# A nanobody interface on a Streptomyces serine-rich protein

The target is a secreted serine-rich protein from Streptomyces, and the sequence may represent only one domain of it. The site is a patch of strands bordered by loops and a helical segment.

Target sequence: MLRKAYVLGTAALVAALLTGCTSGSSGDRTDHANPAGADTTAPAAQPGKYRTLPEACGAVPRGTLEALLPGLAQITDPNQRERAYAGRATLTYDTDRRTGCRWKVESAHATDHLHVDFERVVSYDNTVSDDSQAESVFAAKQAAANLPEPTSIQSSGANSGSSSSPSSSASVPTDVATADLRPRALSDLGDEAFLDDSLTTSGSTSQQRTVTVAFRTSNVIVTIEYTEQPTRVGVVPDSEEMQDRARKLADQLADSLSD

Starting nanobody sequence: QVQLVESGGGVVQAGGSLRLSCAASGSTSNIKVMAWYRQAPGNVRRLVAAIEVHTGYPNYEDSVRGRFTISRDNAENTVSLQMNSLKPEDTAIYYCNVGPSEFFDEGDYRSWGQGTQVTVSS

Modelled complex:
């Protein structure tokens, strides 16, 4: 059998469990006839940088919450206000692998939702590092986010193809600015990142915008989902404003994880 | 509503193996996570393993790592748990669980099976 690296999946898990050391000590990768039947001829994959996750409801600074959820500052009842700032921890199967928090704020102008999720990825294959496994998980999430949205009302025109519009008030202005706001990779956030922005019409009158920012840093994937639904008919949530808010939060979370 | 049917439980000696299976039917289009939980006598129900439908990424409780394998077959609505090197401590009722969201939110609709008994004798 010449595919020892693939046949030794159980051995990979054992090696991953035993490594607390992340220093570049790669000299311990030798053949090894332990009871698990592990073959260490192939180099054992490295564990990821992160071994725990932050508590998600405490991960967002209060001032940042107020910026994303402006209705928070308008809550007058002290108990409702305290609960609204606290958010609601997402139920999880393991707080060392997945943590999250949701905030919901209703105001006279809109209902706003914020969801922050942390996922710590662990590889169960001795030949695949935690970071490599996280890359695969992130790629799958990115591919799913890029699927066509049949209800998405995006301005077309990656460039300004609407030049023939005669009257300036008629119609056209969504061209270039909307193209800059389309779903895209982000270059200054974590090891890899993307932003998605979609507009959903619920019924004939309600417009809901969802901005998603996701990034990976080593073996942790962070997802921010920021949603606004205005209370008034015909109001469309501002794409640039929502994206700026979500990206600022993402930058803060990335900085927090780096420490 | 989702209906879940577990199978594969039974009695086995320590060191033995069992394979649990769970078939989901009904309104399954929103299932994002499939999982196995277990409940030992006198204890709360605890996670054993979970698998994310989109990514196929599994997660395991520490006590079963390297011994248990969760998998989802190509029919997409069936999840299995291969349990090897069973110990008396693995004795429990095993429950299948599915959810419409990766973030088991309070508002999410979640479904449980009836459970299947696993007994490991020493």
């Amino acid at each position: 059998m010449l595919r020892k690296a693939y046949v030794l999946g159980t051995a990979a898990l054992v090696a991953a469990l035993l490594t607390g050391c992340t220093s570049g000590s790669s000299g311990d990768r030798t053949d090894h006839a332990n009871p698990a039947g592990a073959d260490t001829t192939a180099p054992a994959a490295q564990p990821g940088k992160y071994r725990t996750l932050p508590e998600a409801c405490g991960a967002v600074p209060r001032g940042t919450l107020e910026a994303l959820l402006p209705g928070l500052a308008q809550i007058t009842d002290p108990n409702q206000r305290e609960r609204a700032y606290a958010g609601r921890a997402t139920l999880t199967y393991d707080t060392d692998r997945r943590t999250g928090c949701r905030w919901k704020v209703e105001s006279a102008h809109a209902t706003d939702h914020l969801h922050v999720d942390f996922e710590r990825v662990v590889s169960y294959d001795n030949t695949v590092s935690d970071d490599s496994q996280a890359e695969s998980v992130f790629a799958a999430k990115q591919a799913a986010a890029n699927l066509p949205e049949p209800t998405s009302i995006q301005s077309s025109g990656a460039n300004s193809g609407s030049s023939s519009s005669p009257s300036s008030s008629a119609s056209v202005p969504t061209d270039v600015a909307t193209a800059d706001l389309r779903p895209r990779a982000l270059s200054d956030l974590g090891d890899e990142a993307f932003l998605d922005d979609s507009l959903t019409t619920s019924g004939s009158t309600s417009q809901q915008r969802t901005v998603t920012v996701a990034f990976r840093t080593s073996n942790v994937i962070v997802t921010i989902e920021y949603t606004e639904q205005p209370t008034r008919v015909g109001v469309v949530p501002d794409s640039e404003e929502m994206q700026d808010r979500a990206r600022k939060l993402a930058d803060q979370l990335a900085d927090s994880l780096s420490d | 509503q989702v209906q879940l049917v577990e199978s594969g439980g039974g009695v086995v000696q320590a060191g033995g193996s069992l394979r649990l299976s769970c078939a989901a039917s009904g309104s399954t289009s929103n299932i994002k996570v499939m999982a196995w939980y277990r409940q030992a006598p006198g204890n709360v129900r605890r996670l054993v393993a979970a698998i994310e439908v989109h990514t196929g990424y599994p997660n395991y409780e520490d006590s079963v790592r390297g011994r248990f394998t969760i998998s989802r077959d190509n029919a997409e609505n069936t999840v299995s748990l291969q349990m090897n090197s069973l110990k008396p401590e693995d004795t429990a009722i095993y429950y299948c669980n599915v959810g419409p969201s990766e973030f088991f939110d309070e508002g999410d609709y979640r479904s449980w099976g009836q459970g299947t008994q696993v007994t490991v004798s020493s």

Numbering runs sequentially along each chain and follows no antibody scheme. All structures and binding effects described here are computed, and none is measured. Each candidate is made from, and compared with, the best design so far, called the reference. Edited residues always belong to the binder.

## CDR2 against the helix and strands

The first candidate has glycine in place of Thr55. According to the prediction, this makes the binder much worse at holding the target. Thr55, in CDR2, rests against the target's helical Ala140, whereas the variant has no reliable pose. Glycine removes that packing surface and adds backbone flexibility, either of which could unsettle the loop.

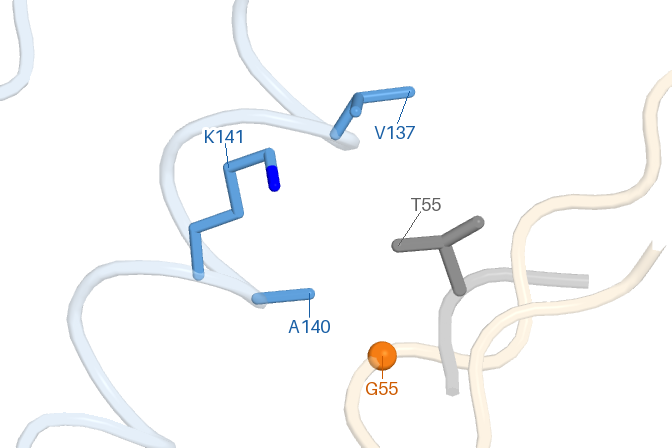
Glycine in place of Thr55 near target Val137, Ala140 and Lys141, with the old side chain gray, the new one orange and the target's residues blue, as in all close-ups. Here and below, any dashes link polar atoms that lie close in one sampled model; the text goes by what most predictions agree on, which may be fewer bonds.

With aspartate in place of Glu52, the predicted grip on the target loosens. This CDR2 glutamate forms salt bridges with target Arg98 and Lys141, despite the like charge of Glu119 nearby. The variant cannot be placed with confidence. Aspartate keeps the charge but is one carbon shorter, so reach probably matters.

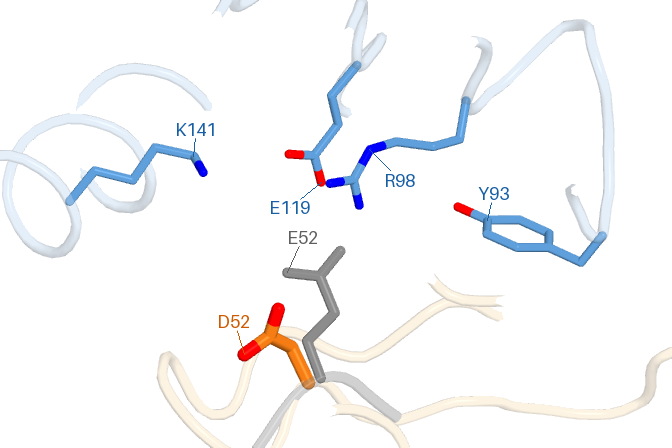
Aspartate in place of Glu52, with target Tyr93, Arg98, Glu119 and Lys141.

Once asparagine stands in place of Tyr57 and tyrosine in place of Asp105, the binder is expected to grip far more loosely than the reference. Tyr57, in CDR2, lies against target Val121, Gln133 and Val137 and hydrogen-bonds to the Val122 backbone, while Asp105, in CDR3, only grazes target Arg102. No dependable pose emerges. Asparagine may be too short to span the tyrosine's site, but the edits cannot be separated.

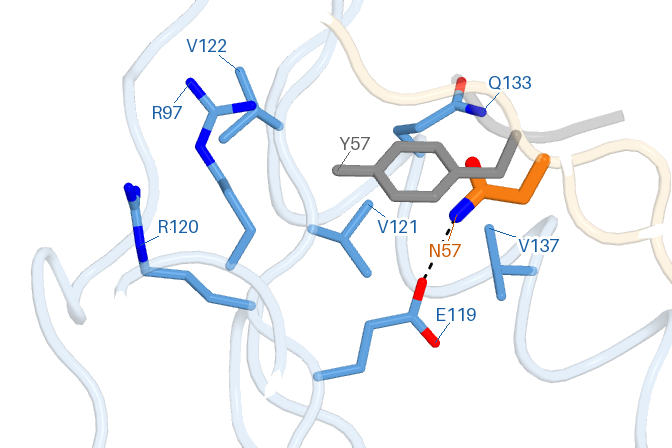
Asparagine in place of Tyr57, with target Val121, Val122, Gln133 and Val137 among the residues shown.

Given tryptophan in place of Tyr57 and tyrosine in place of Phe103, the binder is predicted to bind much less readily. In the reference, Phe103 of CDR3 leans on target His115. The variant's position is uncertain. Both edits enlarge a side chain at the interface, so crowding is plausible at either site.

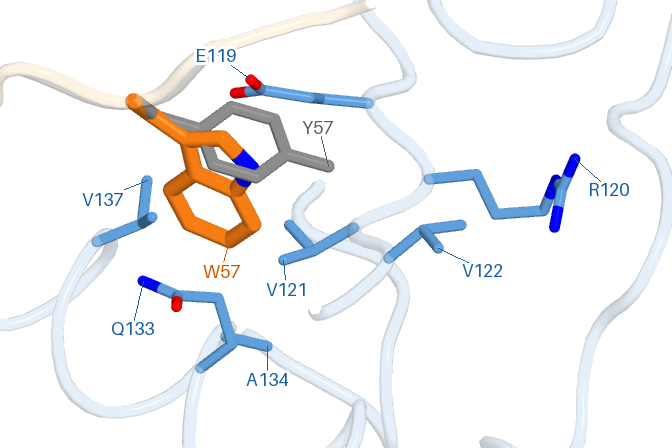
Tryptophan in place of Tyr57 in superimposed designs, near target Val121, Val122, Gln133 and Val137.

For glutamate in place of Thr55, the computed binding outlook is strongly negative. The model finds no convincing arrangement for a variant that puts a long, charged side chain beside target Ala140. Together with the glycine result, this suggests that the position suits a compact, uncharged side chain with some packing surface.

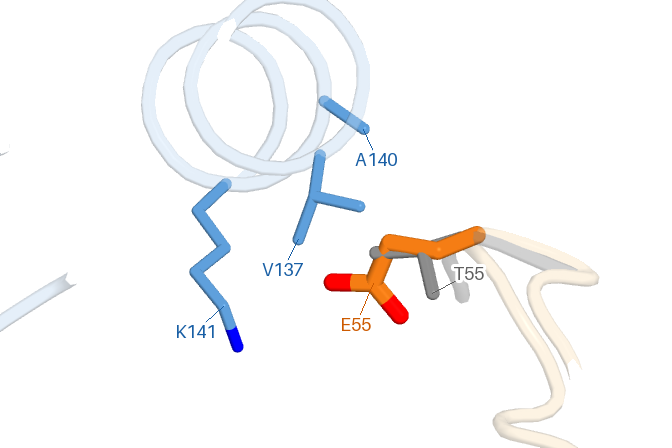
Glutamate in place of Thr55 in superimposed designs, with target Val137, Ala140 and Lys141.

According to the prediction, phenylalanine in place of Tyr57 leaves the binder much worse at holding the target. Again no pose is trustworthy. Only the hydroxyl is removed, which points to the hydrogen bond with the target's Val122 backbone as something a ring alone cannot replace.

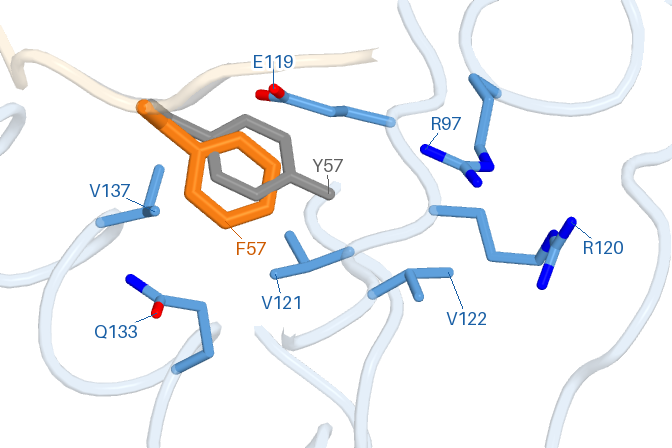
Phenylalanine in place of Tyr57 in superimposed designs, near target Val121, Val122, Gln133 and Val137.

## CDR3 and the target's Leu91–Tyr93 loop

With isoleucine in place of Gly99 and arginine in place of Phe103, both in CDR3, the modelled grip tightens greatly. Gly99 has no stable contact, whereas Ile99 packs against target Leu91, Thr92 and Tyr93. Arg103 gives up the His115 contact and finds no lasting partner.

The binder also shifts. Glu52 gains a hydrogen bond to target Tyr93, and binder Arg65 and Arg110 bond to the target backbone at Ser123 and Thr92, respectively. Thr55 leaves target Ala140, and Tyr57 leaves Val121. New hydrophobic packing is a plausible source of the gain, although neither edit is tested alone. This candidate becomes the reference.

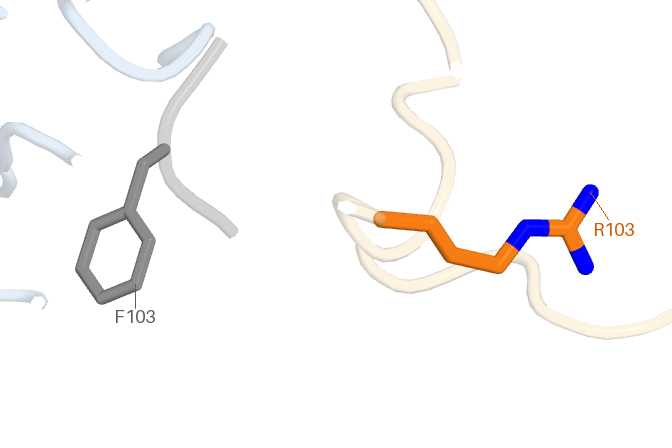
Arginine in place of Phe103 in superimposed designs, with no target residue near enough to be drawn.

Once histidine is in place of Phe104 and tyrosine in place of Asp108, the binder is expected to grip about as tightly as the reference. Neither residue at CDR3 position 104 engages the target steadily, and Tyr108 loses the aspartate's contact with target Leu91. The pose moves, breaking the Glu52 hydrogen bond to target Tyr93 and the Tyr57 contact with Gln133. The contacts do not explain why these losses are tolerated, and the edits are not kept.

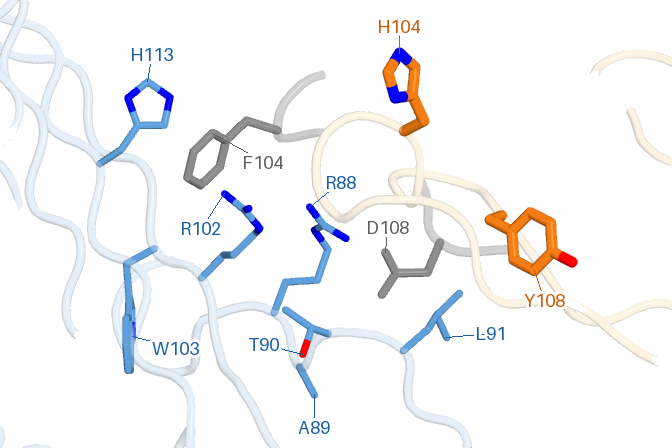
Histidine in place of Phe104 and tyrosine in place of Asp108, with target Leu91, Arg102 and His113 among the residues shown.

## CDR2 around the target's Val122 and Tyr93

Carrying histidine in place of Tyr57, the binder is predicted to bind more readily. His57 keeps the hydrogen bond to the target's Val122 backbone and the packing on Gln133, adds a hydrogen bond to Gln133, and packs against Val121 and Val137. Framework Leu47 loses its contact with target Asp94. The smaller ring, with two nitrogens, seems to satisfy both the polar and the nonpolar groups here. This candidate is the new reference.

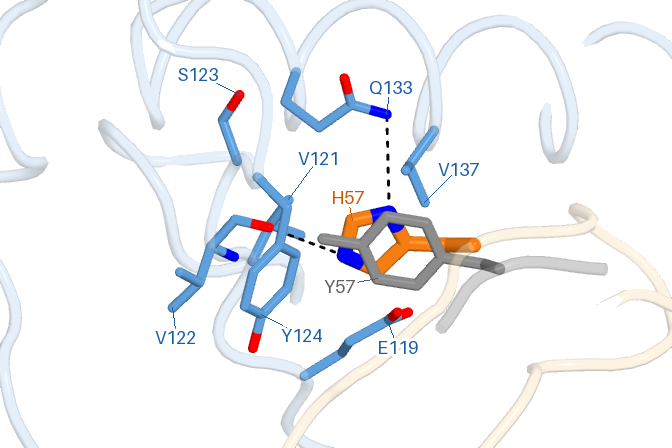
Histidine in place of Tyr57, near target Val121, Val122, Gln133 and Val137.

The predicted outlook for serine in place of Ala50 together with leucine in place of Phe104 is strongly negative. In the current reference, Ala50 of CDR2 touches target Tyr93, and Phe104 now lies against target Arg102, Lys104 and His113. The variant yields no credible pose. Either a hydroxyl at a nonpolar contact or the loss of a flat aromatic face could be responsible.

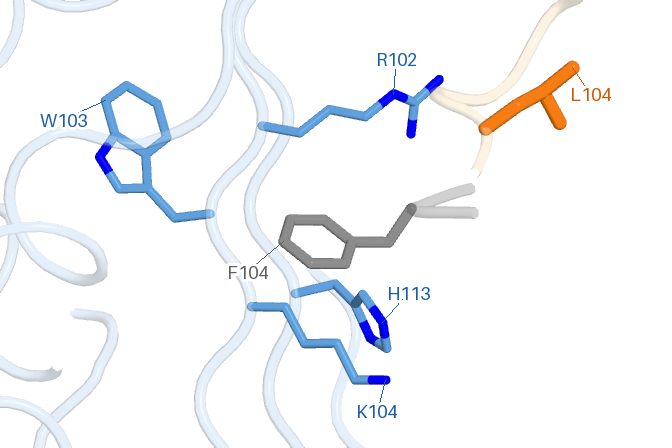
Leucine in place of Phe104 in superimposed designs, with target Arg102, Trp103, Lys104 and His113.

According to the prediction, glutamine in place of His57 with tryptophan in place of Asn59 makes the binder no better or worse at holding the target. Gln57 preserves the hydrogen bonds to target Val122 and Gln133, but packs only on Val137. Nearby in CDR2, Trp59 trades the asparagine's hydrogen bonds to target Tyr93 and Arg97 for one to Asp94, and packs against these residues. Binder Pro58 gains contacts with target Arg97 and Tyr124, while Arg65 loses its bond to Ser123. Gains and losses may cancel, and the reference stands.

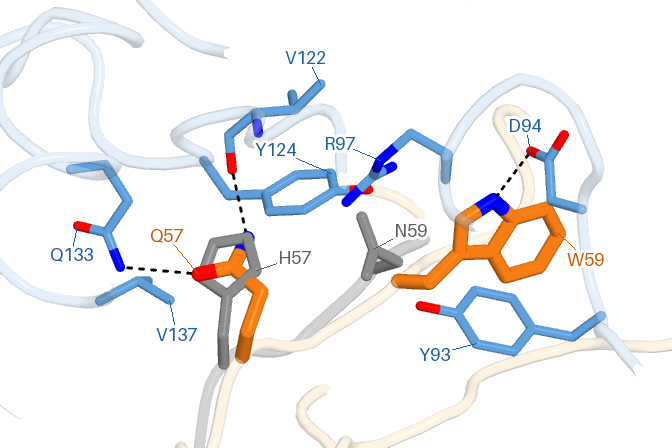
Glutamine in place of His57 and tryptophan in place of Asn59, near target Tyr93, Asp94, Arg97, Val122 and Gln133.

## CDR3 along the target's Arg88–Tyr93 stretch

With valine in place of Ile99, the computed grip loosens. Valine still touches target Leu91 and Thr92 but no longer reaches Tyr93. In the shifted pose, Glu52 also stops packing on Tyr93, and binder Glu102 meets target His115 while approaching the like charge of Asp117. Isoleucine's extra carbon appears to help fill this site.

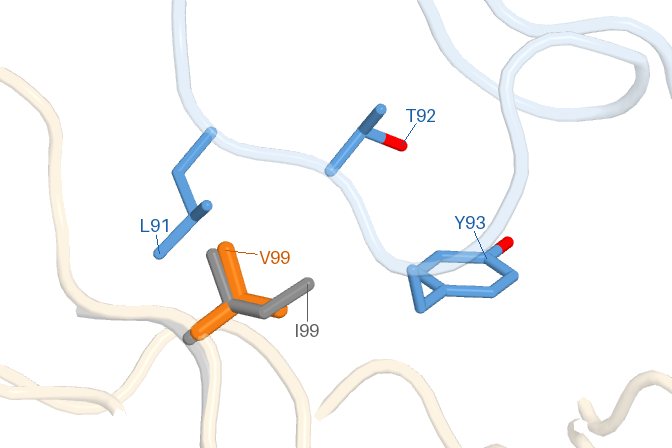
Valine in place of Ile99 in superimposed designs, with target Leu91, Thr92 and Tyr93.

Once threonine is in place of Glu106, the binder is expected to grip more tightly than the reference. Both side chains merely brush target Arg88, so the direct contact does not explain the gain. Elsewhere in CDR3, Glu102 settles on target His115, and Asp105 gains packing on Thr90 and a hydrogen bond to the Leu91 backbone. Threonine may act by reshaping this acidic loop. The edit is carried into the reference.

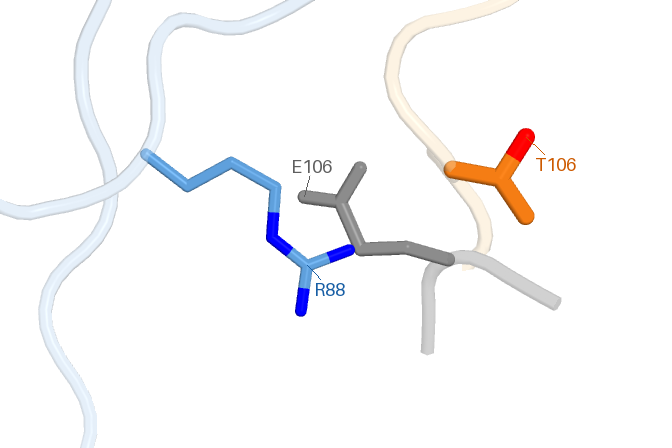
Threonine in place of Glu106 in superimposed designs, with target Arg88.

With aspartate in place of Glu52 and arginine in place of Tyr109, the binder is predicted to bind far less readily. In the reference, Glu52 packs on and hydrogen-bonds to target Tyr93 and pairs with Arg98, while Tyr109 of CDR3 lies against target Leu91. The variant has no reliable placement. Aspartate is already unfavorable alone in the starting design, and a charge beside the leucine may add to the cost.

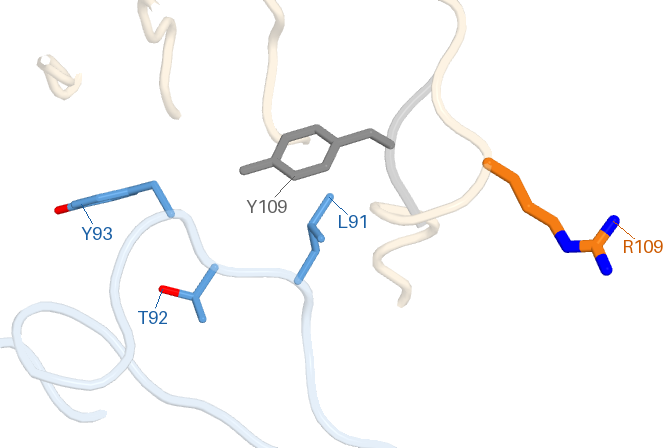
Arginine in place of Tyr109 in superimposed designs, with target Leu91, Thr92 and Tyr93.

For serine in place of Asp105, the modelled binding outlook is negative. Aspartate packs against target Thr90 and Leu91 and hydrogen-bonds to the Leu91 backbone. Serine makes no persistent contact, and binder Tyr109 also slips off Leu91. The carboxylate probably anchors this part of CDR3 in a way that a shorter hydroxyl side chain cannot.

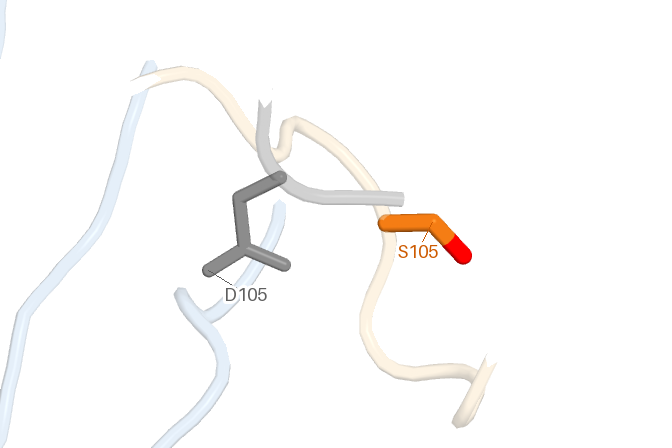
Serine in place of Asp105 in superimposed designs, with no target residue within drawing range.

## CDR2 and CDR1 beside the target's strands

According to the prediction, valine in place of His57 makes the binder much worse at holding the target. Valine retains none of the histidine's contacts with target Val121, Val122, Gln133 and Val137. The binder moves and Glu52 disengages from target Tyr93. New contacts from binder Tyr60 to target Arg97 and from Arg110 to Leu91 evidently do not compensate. As with phenylalanine, the lack of a hydrogen-bonding group is a likely cause, here compounded by short reach.

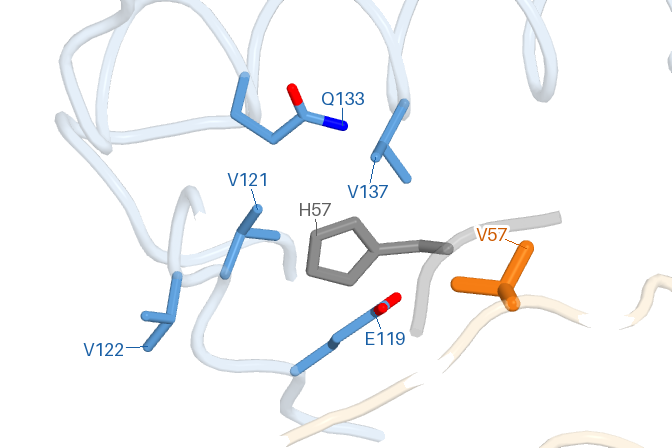
Valine in place of His57, with target Glu119, Val121, Val122, Gln133 and Val137.

With glutamate in place of Lys32, in CDR1, the predicted grip neither tightens nor loosens. The edit turns a like-charge approach to target Arg98 into a salt bridge. However, Glu102 leaves target His115, and Asp105 loses its packing on Thr90 and its bond to the Leu91 backbone. These losses may offset the better charge pairing, and the edit is not adopted.

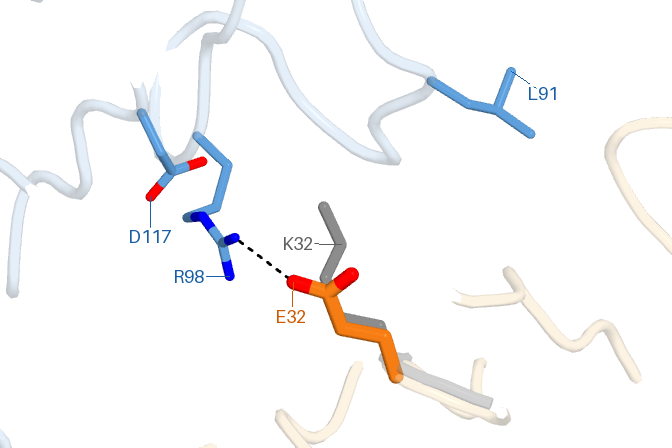
Glutamate in place of Lys32, with target Leu91, Arg98 and Asp117.

## The interface as a whole

The best design has histidine in place of Tyr57, isoleucine in place of Gly99, arginine in place of Phe103 and threonine in place of Glu106. It is predicted to bind far better than the starting nanobody, and its interface is modelled with confidence.

Final sequence: QVQLVESGGGVVQAGGSLRLSCAASGSTSNIKVMAWYRQAPGNVRRLVAAIEVHTGHPNYEDSVRGRFTISRDNAENTVSLQMNSLKPEDTAIYYCNVIPSERFDTGDYRSWGQGTQVTVSS

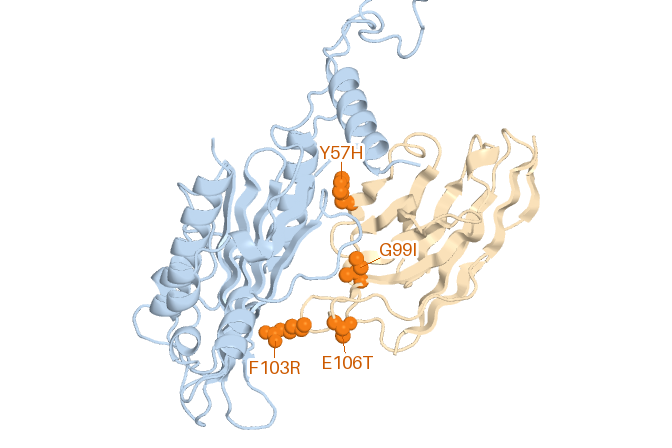
The whole final complex, with the target pale blue, the binder pale orange and the side chains that differ from the start as orange spheres.

The predictions favor a binder that covers the target's Leu91–Tyr93 loop while holding the region around Val122 and Gln133. On the loop, they favor a hydrophobic side chain at binder position 99 long enough to reach Tyr93, and aspartate at 105 to meet the Leu91 backbone. Threonine is preferred to glutamate at 106, apparently indirectly. Ala50, Phe104 and Tyr109 are prudent to keep, although they are changed only in paired edits.

In CDR2, position 57 calls for a polar side chain that reaches the target's Val122 backbone, with histidine the best tried. Position 52 suits a full-length glutamate that meets target Arg98 and Tyr93, and position 55 a compact threonine against the target's helix. The predictions argue against purely nonpolar residues at 57, glycine or glutamate at 55, and shorter side chains at 52, 99 or 105. They also give no reason to prize a new salt bridge when it comes with lost contacts elsewhere.